# Fitting a nanobody to a Bacillaceae lipoprotein

A site that mixes carboxylates, hydrophobic side chains and exposed loop backbone poses a chemical problem: a binder must cover the greasy parts without stranding the polar groups beside them. Here the site belonged to a Bacillaceae protein annotated as containing a membrane lipoprotein lipid attachment site, and the binder was a 115-residue nanobody. All structures and changes in binding described here were predicted, and none was measured.

Target: MKRFLVGAILLLILSGCQSYETMSLLDESVETVNVSESQGRGDMNQEILHSFNKEKELKFWERAITNARLQSGGEALDNPDYDVMVEYKAEDAARLPTHAIHLWLGKEGEKSYFMYIEGDGVYETSAKVTKEMREYLLSGE

Starting nanobody: QVQLVESGGGLVQAGGSLRLSCAASGFTIRLYNMYWYRQAPGKEREWVAAIRVIGDKTEYADSVKGRFTISRDNAKNTVYLQMNSLKPEDTAVYYCYVYLREDYWGQGTQVTVSA

The predicted pose of the binder on its target:
């Protein structure tokens, strides 16, 4: 019998399997993360506000997205604040996969949320990640 | 269900033109880079053209640049490949391709260019 701990690896298993689903990206190097102001769900705003391509920036965005955890409640969110486009390095020019993601950016001390633009799962980040994203997106204001 | 269905292939004389279509379902093509590949008999599948989400930027393999044009109609959820000045070496099965969370290929449409 397998045992799972919720948030701390619990020793008891009774009514179900506890698992953590995180948001996934390709197992490929990220080339660019583009961020735009969102104009609502279901589309990507093409007017890019920030384009991140430095190694430290890309590692941050990759970790922020891939450590986000699927929210079990499925709470309704209002309109997203930003659209995030992840573009991967192609090993040749023929292969440029992407991911398009809505971002709800919390205030300091609050969590933030990601959703694939054509997905229905909401993935949450920590307040620490919120602070870091705010530094990348809002520091020039 | 993600599905890509190519059409518009056929037999054409060298110097002629064809327009391929790729009808997509199960996803919104505007949100993804879209691609055409081709495979000639006895050869590996090769990239032909791409249209990117950002700015609808188009890119082409050197062998087709200036002759082929990729485009899309987001309202019809359809990608096109306009092929002009066709050559016998363009003879191949043409595939539409997208990567969402995994690879998706159409079944292909045959293009045959006679001398």
């Amino acid at each position: 019998m397998k045992r799972f701990l919720v948030g701390a690896i619990l020793l008891l298993i009774l009514s179900g399997c506890q698992s953590y689903e995180t948001m996934s990206l390709l197992d490929e190097s990220v080339e660019t993360v583009n961020v735009s102001e969102s104009q609502g769900r279901g589309d990507m705003n093409q007017e890019i506000l920030h384009s991140f391509n430095k190694e430290k920036e890309l590692k941050f965005w990759e970790r922020a997205i891939t450590n986000a955890r699927l929210q079990s409640g499925g709470e309704a969110l209002d309109n997203p604040d930003y659209d995030v486009m992840v573009e991967y390095k192609a090993e040749d020019a023929a292969r440029l996969p992407t991911h398009a993601i809505h971002l709800w950016l919390g205030k300091e001390g609050e969590k933030s949320y990601f959703m694939y633009i054509e997905g229905d799962g909401v993935y949450e980040t920590s307040a620490k990640v919120t602070k870091e994203m705010r530094e990348y997106l809002l520091s020039g204001e | 269900q993600v599905q890509l269905v190519e059409s518009g292939g056929g037999l054409v004389q060298a110097g002629g033109s064809l327009r391929l279509s790729c009808a997509a379902s199960g996803f919104t093509i505007r949100l993804y880079n879209m691609y055409w590949y081709r495979q000639a008999p006895g050869k590996e599948r090769e990239w032909v053209a791409a249209i990117r989400v950002i700015g609808d930027k188009t890119e082409y393999a050197d062998s087709v640049k200036g002759r082929f044009t990729i485009s899309r109609d987001n309202a019809k959820n359809t990608v096109y490949l306009q092929m002009n000045s066709l050559k016998p070496e363009d003879t191949a099965v043409y595939y539409c391709y997208v990567y969402l969370r995994e690879d998706y290929w159409g079944q292909g449409t045959q293009v045959t260019v006679s001398a």

Numbering is sequential along each chain, with no antibody scheme applied. Each round mutated the incumbent, the best design up to that point, and was judged against it.

## Round 1: T to V at position 28, R to E at position 30

This CDR1 pair was strongly disfavored by the calculation, and no reliable complex emerged. T28 had hydrogen-bonded to target E118, while R30 had formed a salt bridge with target D43. Valine lacks the hydroxyl and glutamate could repel D43, but their effects could not be separated.

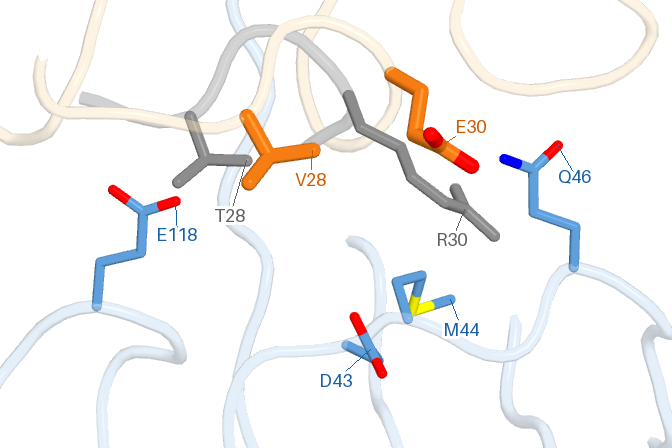
T to V at position 28 and R to E at position 30 beside target D43, M44, Q46 and E118, with old side chains gray, new ones orange and target residues blue. Here and below, any dashes link polar atoms that lie close in one sampled model; the description keeps to bonds found in a majority of the models.

## Round 2: Y to L at position 32, N to L at position 33, Y to K at position 35

The calculation strongly disfavored these mutations, leaving the binding mode uncertain. Y32 had hydrogen-bonded to target E118, and N33 and Y35 to the backbone of target L96, with the Y35 ring lying along that loop. Removing these polar anchors together probably cost too much.

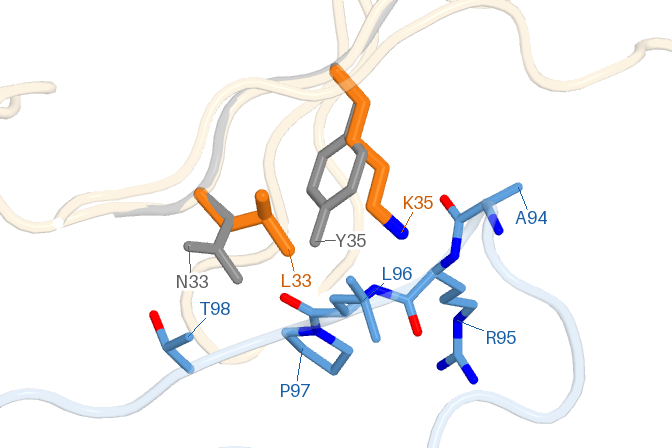
N to L at position 33 and Y to K at position 35, laid onto the earlier pose beside target A94 to T98.

## Round 3: R to S at position 30

Serine was favored and entered the incumbent. The salt bridge to target D43 became a hydrogen bond, and the serine's backbone bonded to target Q46, which released the binder's V53 and G55. Binder I54 also reached target N34 and M85. The smaller residue may have let the loops settle better.

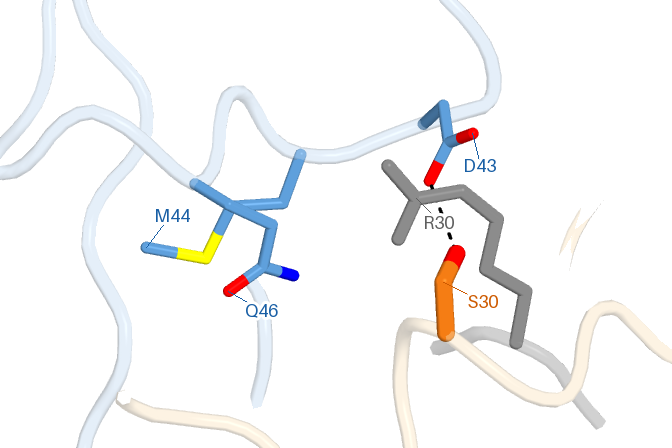
R to S at position 30, with target D43, M44 and Q46.

## Round 4: N to P at position 33, Y to F at position 99

Together these were disfavored. Proline rested against target T98 but lost the hydrogen bond to the L96 backbone. In CDR3, phenylalanine kept target P97 and touched L26 but gave up the tyrosine's bond to R95. Either polar loss could have been responsible.

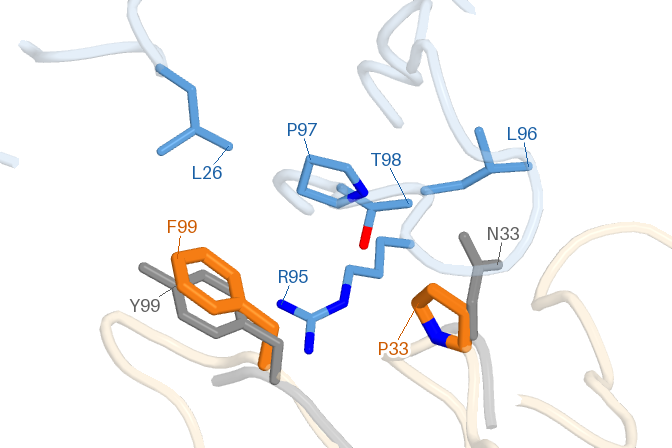
N to P at position 33 and Y to F at position 99, with target L26 and R95 to T98.

## Round 5: N to L at position 33

Leucine alone was strongly disfavored, with no dependable placement of the binder. It resembles asparagine in size but cannot hydrogen-bond through its side chain, suggesting that the link to the target's L96 backbone mattered.

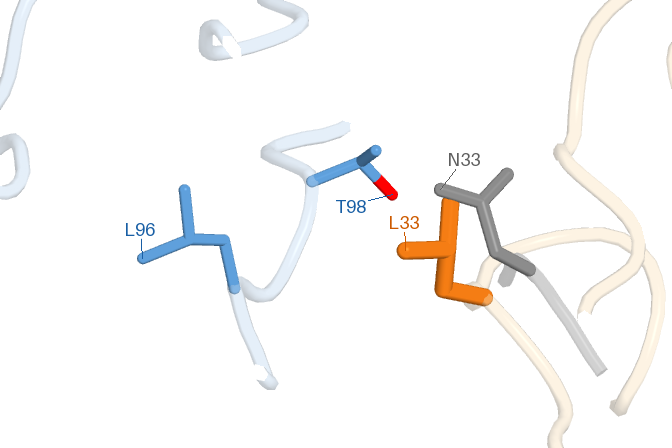
N to L at position 33, with target L96 and T98.

## Round 6: V to P at position 53

The calculation favored this CDR2 proline, and it was kept. It retained valine's contact with target M85 and added T98, while binder I54 reached target M44. Binder Y35 moved its hydrogen bond from the target's L96 backbone to A94. The ring probably improved the fit and may have stiffened the loop.

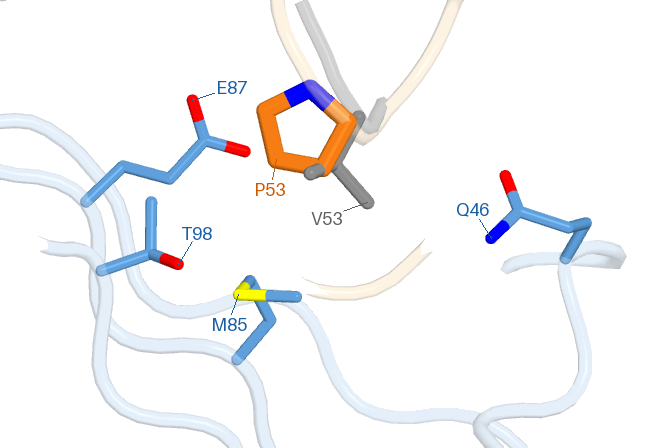
V to P at position 53, with target Q46, M85, E87 and T98.

## Round 7: R to G at position 52

Glycine was heavily disfavored. R52 had formed salt bridges with target E31 and E87, whereas glycine held no lasting contact. The binder shifted, and even its T28 lost hold of target E118, so the arginine seemed to anchor the whole arrangement.

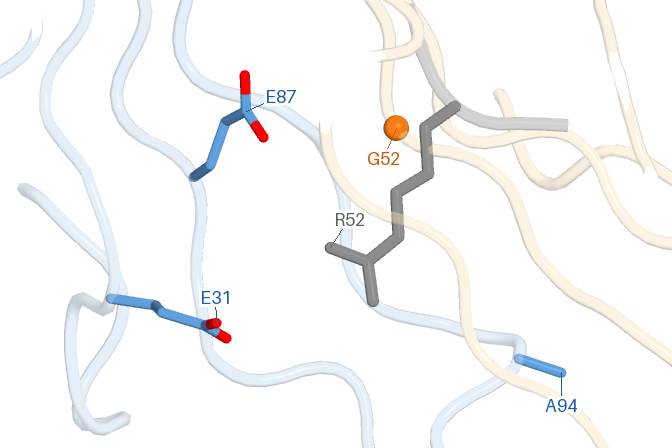
R to G at position 52, with target E31, E87 and A94.

## Round 8: T to R at position 28

Arginine here was favored and carried forward. It gave up threonine's side-chain hydrogen bond to target E118 but kept the backbone bond, lay against that residue and formed a salt bridge with target D43. A long cation plausibly suited this acidic stretch.

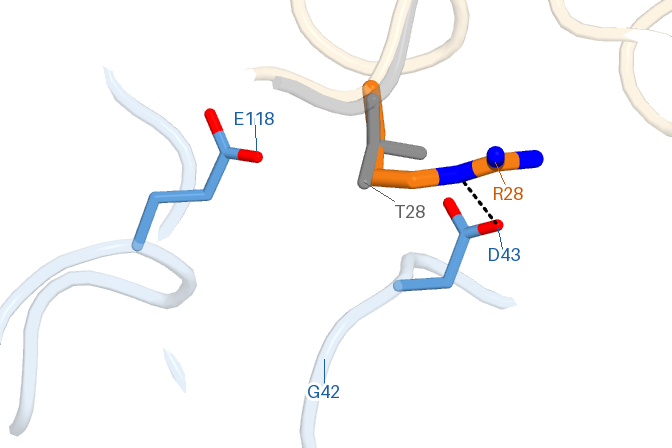
T to R at position 28, with target G42, D43 and E118.

## Round 9: Y to F at position 97, Y to T at position 99, L to V at position 100

The calculation was indifferent to this CDR3 set, and the incumbent stayed. F97 and T99 met target R95 and P97 as the tyrosines had, and V100 lost only a glancing contact with P97.

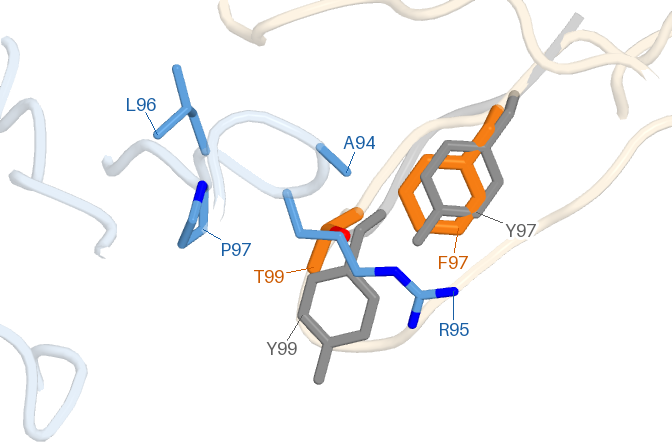
Y to F at position 97 and Y to T at position 99, with target A94 to P97.

## Round 10: F to N at position 27

Asparagine was disfavored, although it hydrogen-bonded to target E118, which F27 had only grazed, and binder Y35 regained the target's L96 backbone. The contacts did not explain this result; the phenylalanine may have supported CDR1 from within.

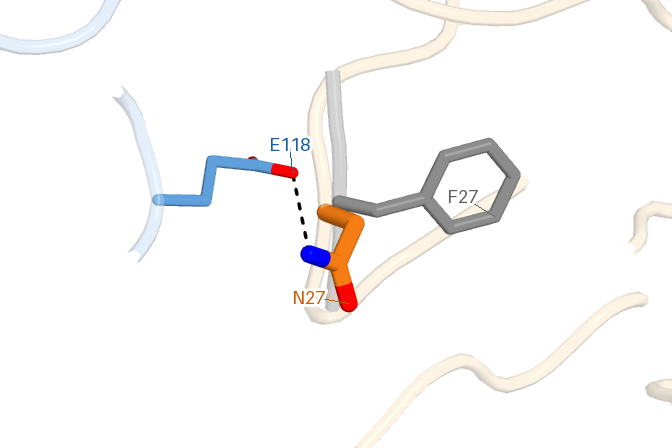
F to N at position 27, with target E118.

## Round 11: P to V at position 53

Restoring valine was disfavored by the calculation. It kept target M85 but lost T98, and binder I54 left target M44, reversing gains from round 6. New contacts from binder R28 and Y99 evidently did not compensate, and proline stayed.

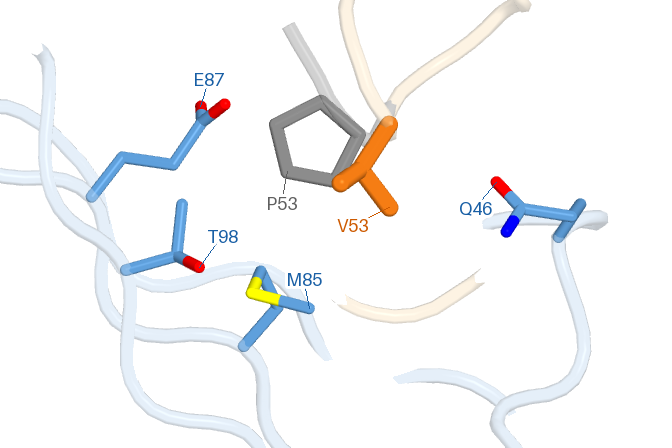
P to V at position 53, with target Q46, M85, E87 and T98.

## Round 12: Y to H at position 32, L to R at position 100

This pair was favored and became part of the incumbent. H32 preserved the tyrosine's hydrogen bond to target E118, and R100 exchanged a marginal touch on target P97 for a salt bridge to the same glutamate. The added charge pairing was a plausible cause, but neither mutation was tried alone.

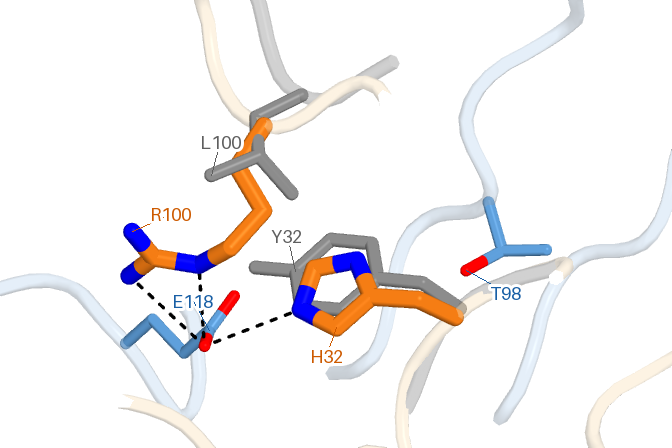
Y to H at position 32 and L to R at position 100, with target T98 and E118.

## Round 13: N to D at position 33

The calculation strongly disfavored aspartate. It lost the bond to the target's L96 backbone and merely brushed L96 and T98, while binder R52 lost target E31. Like leucine and proline, ionized aspartate has no side-chain donor, so asparagine's amide was probably serving a backbone carbonyl.

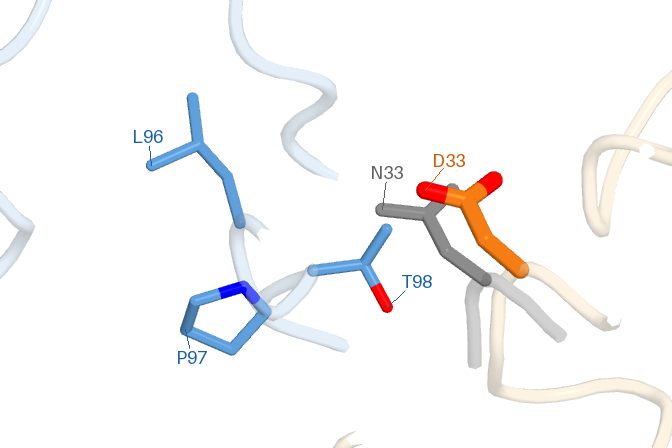
N to D at position 33, with target L96, P97 and T98.

## Round 14: Y to F at position 97

Phenylalanine was neither favored nor disfavored, and was not kept. Either ring rested on target R95, so the hydroxyl seemed dispensable. A new salt bridge from binder D103 to R95 brought no clear benefit.

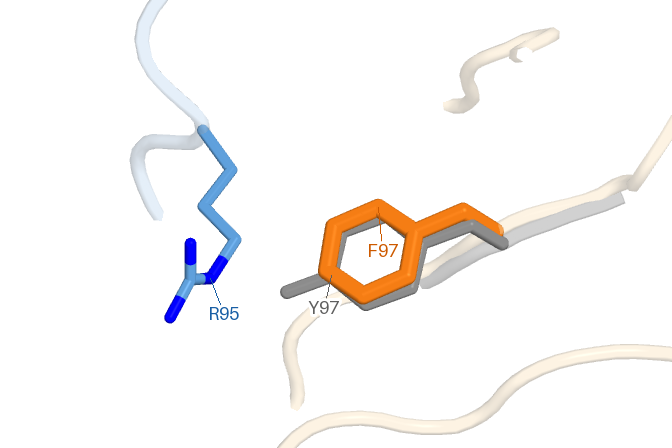
Y to F at position 97, with target R95.

## Round 15: L to F at position 31

The larger residue was strongly disfavored. L31 had nestled among target D43, M44, A100, I117 and E118. Phenylalanine kept most of these and the backbone bond to T98, but traded D43 for M85, while binder P53 lost target E87. Crowding may explain a penalty this large, though the contacts alone did not.

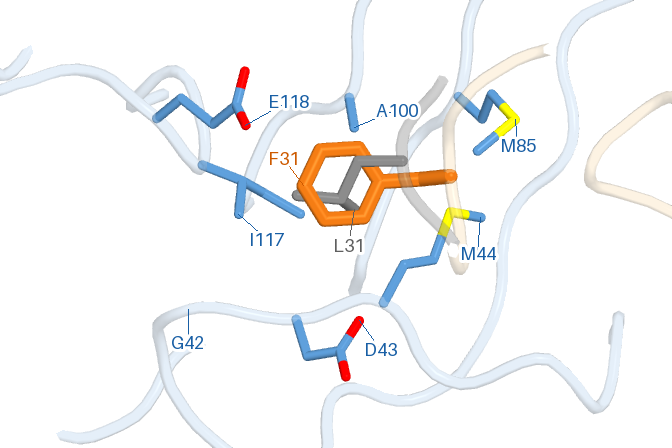
L to F at position 31, with target D43, M44, M85, A100, I117 and E118.

## Round 16: I to F at position 54, Y to H at position 99, D to Q at position 103

These mutations were favored by the calculation and retained. F54 kept target N34, M44, I48 and M85, exchanging E87 for Q46. H99 stayed on target P97 and added a hydrogen bond to the R95 backbone, while Q103 lost the aspartate's faint contact with R95. Framework N74 also bonded to target Q46. Broader packing and the new bonds may both have helped, but no mutation was isolated.

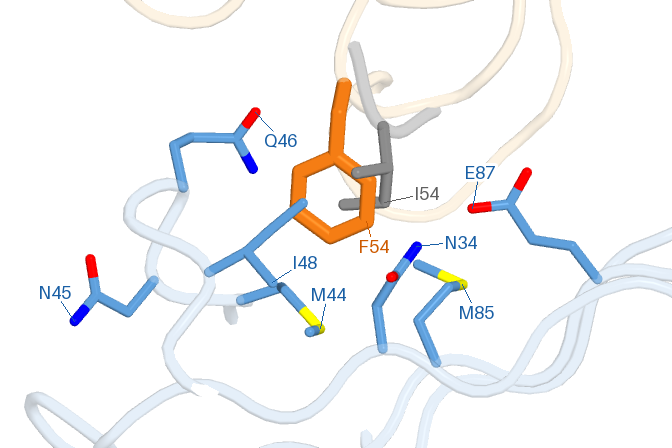
I to F at position 54, with target N34, M44, Q46, I48, M85 and E87.

## What this target wants

The design from round 16 was the best overall, strongly favored over the start and with a confidently predicted interface. It carried R28, S30, H32, P53, F54, H99, R100 and Q103.

Final nanobody: QVQLVESGGGLVQAGGSLRLSCAASGFRISLHNMYWYRQAPGKEREWVAAIRPFGDKTEYADSVKGRFTISRDNAKNTVYLQMNSLKPEDTAVYYCYVHRREQYWGQGTQVTVSA

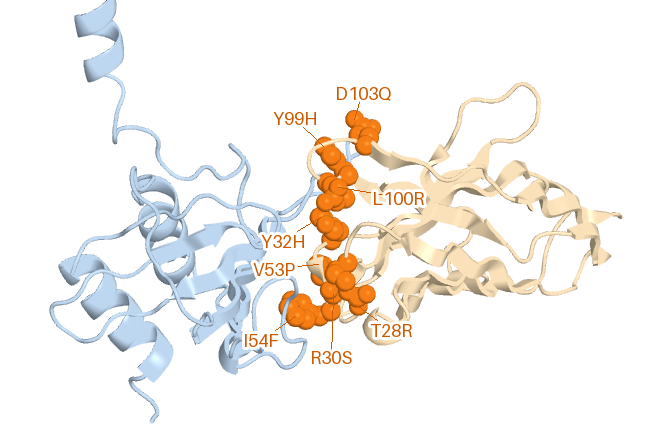
The final complex, with the target pale blue, the binder pale orange and side chains that differ from the start as orange spheres.

The predictions favored arginines placed against the target's carboxylates: binder R52 at E31 and E87, R28 at D43 and, with less direct evidence, R100 at E118. Charge was not preferred everywhere, since a small serine outdid arginine at position 30. Binder N33 supplied the preferred amide for the target's L96 backbone, supported by Y35 on the same loop, and either tyrosine or histidine at position 32 could bond to E118.

Around target M44 and M85, the predictions favored a fitted hydrophobic surface: leucine at binder position 31, proline at 53 and a bulky nonpolar residue at 54. They argued against phenylalanine at 31, asparagine at 27, glycine at 52 and any replacement at 33 that gave up the hydrogen-bond donor.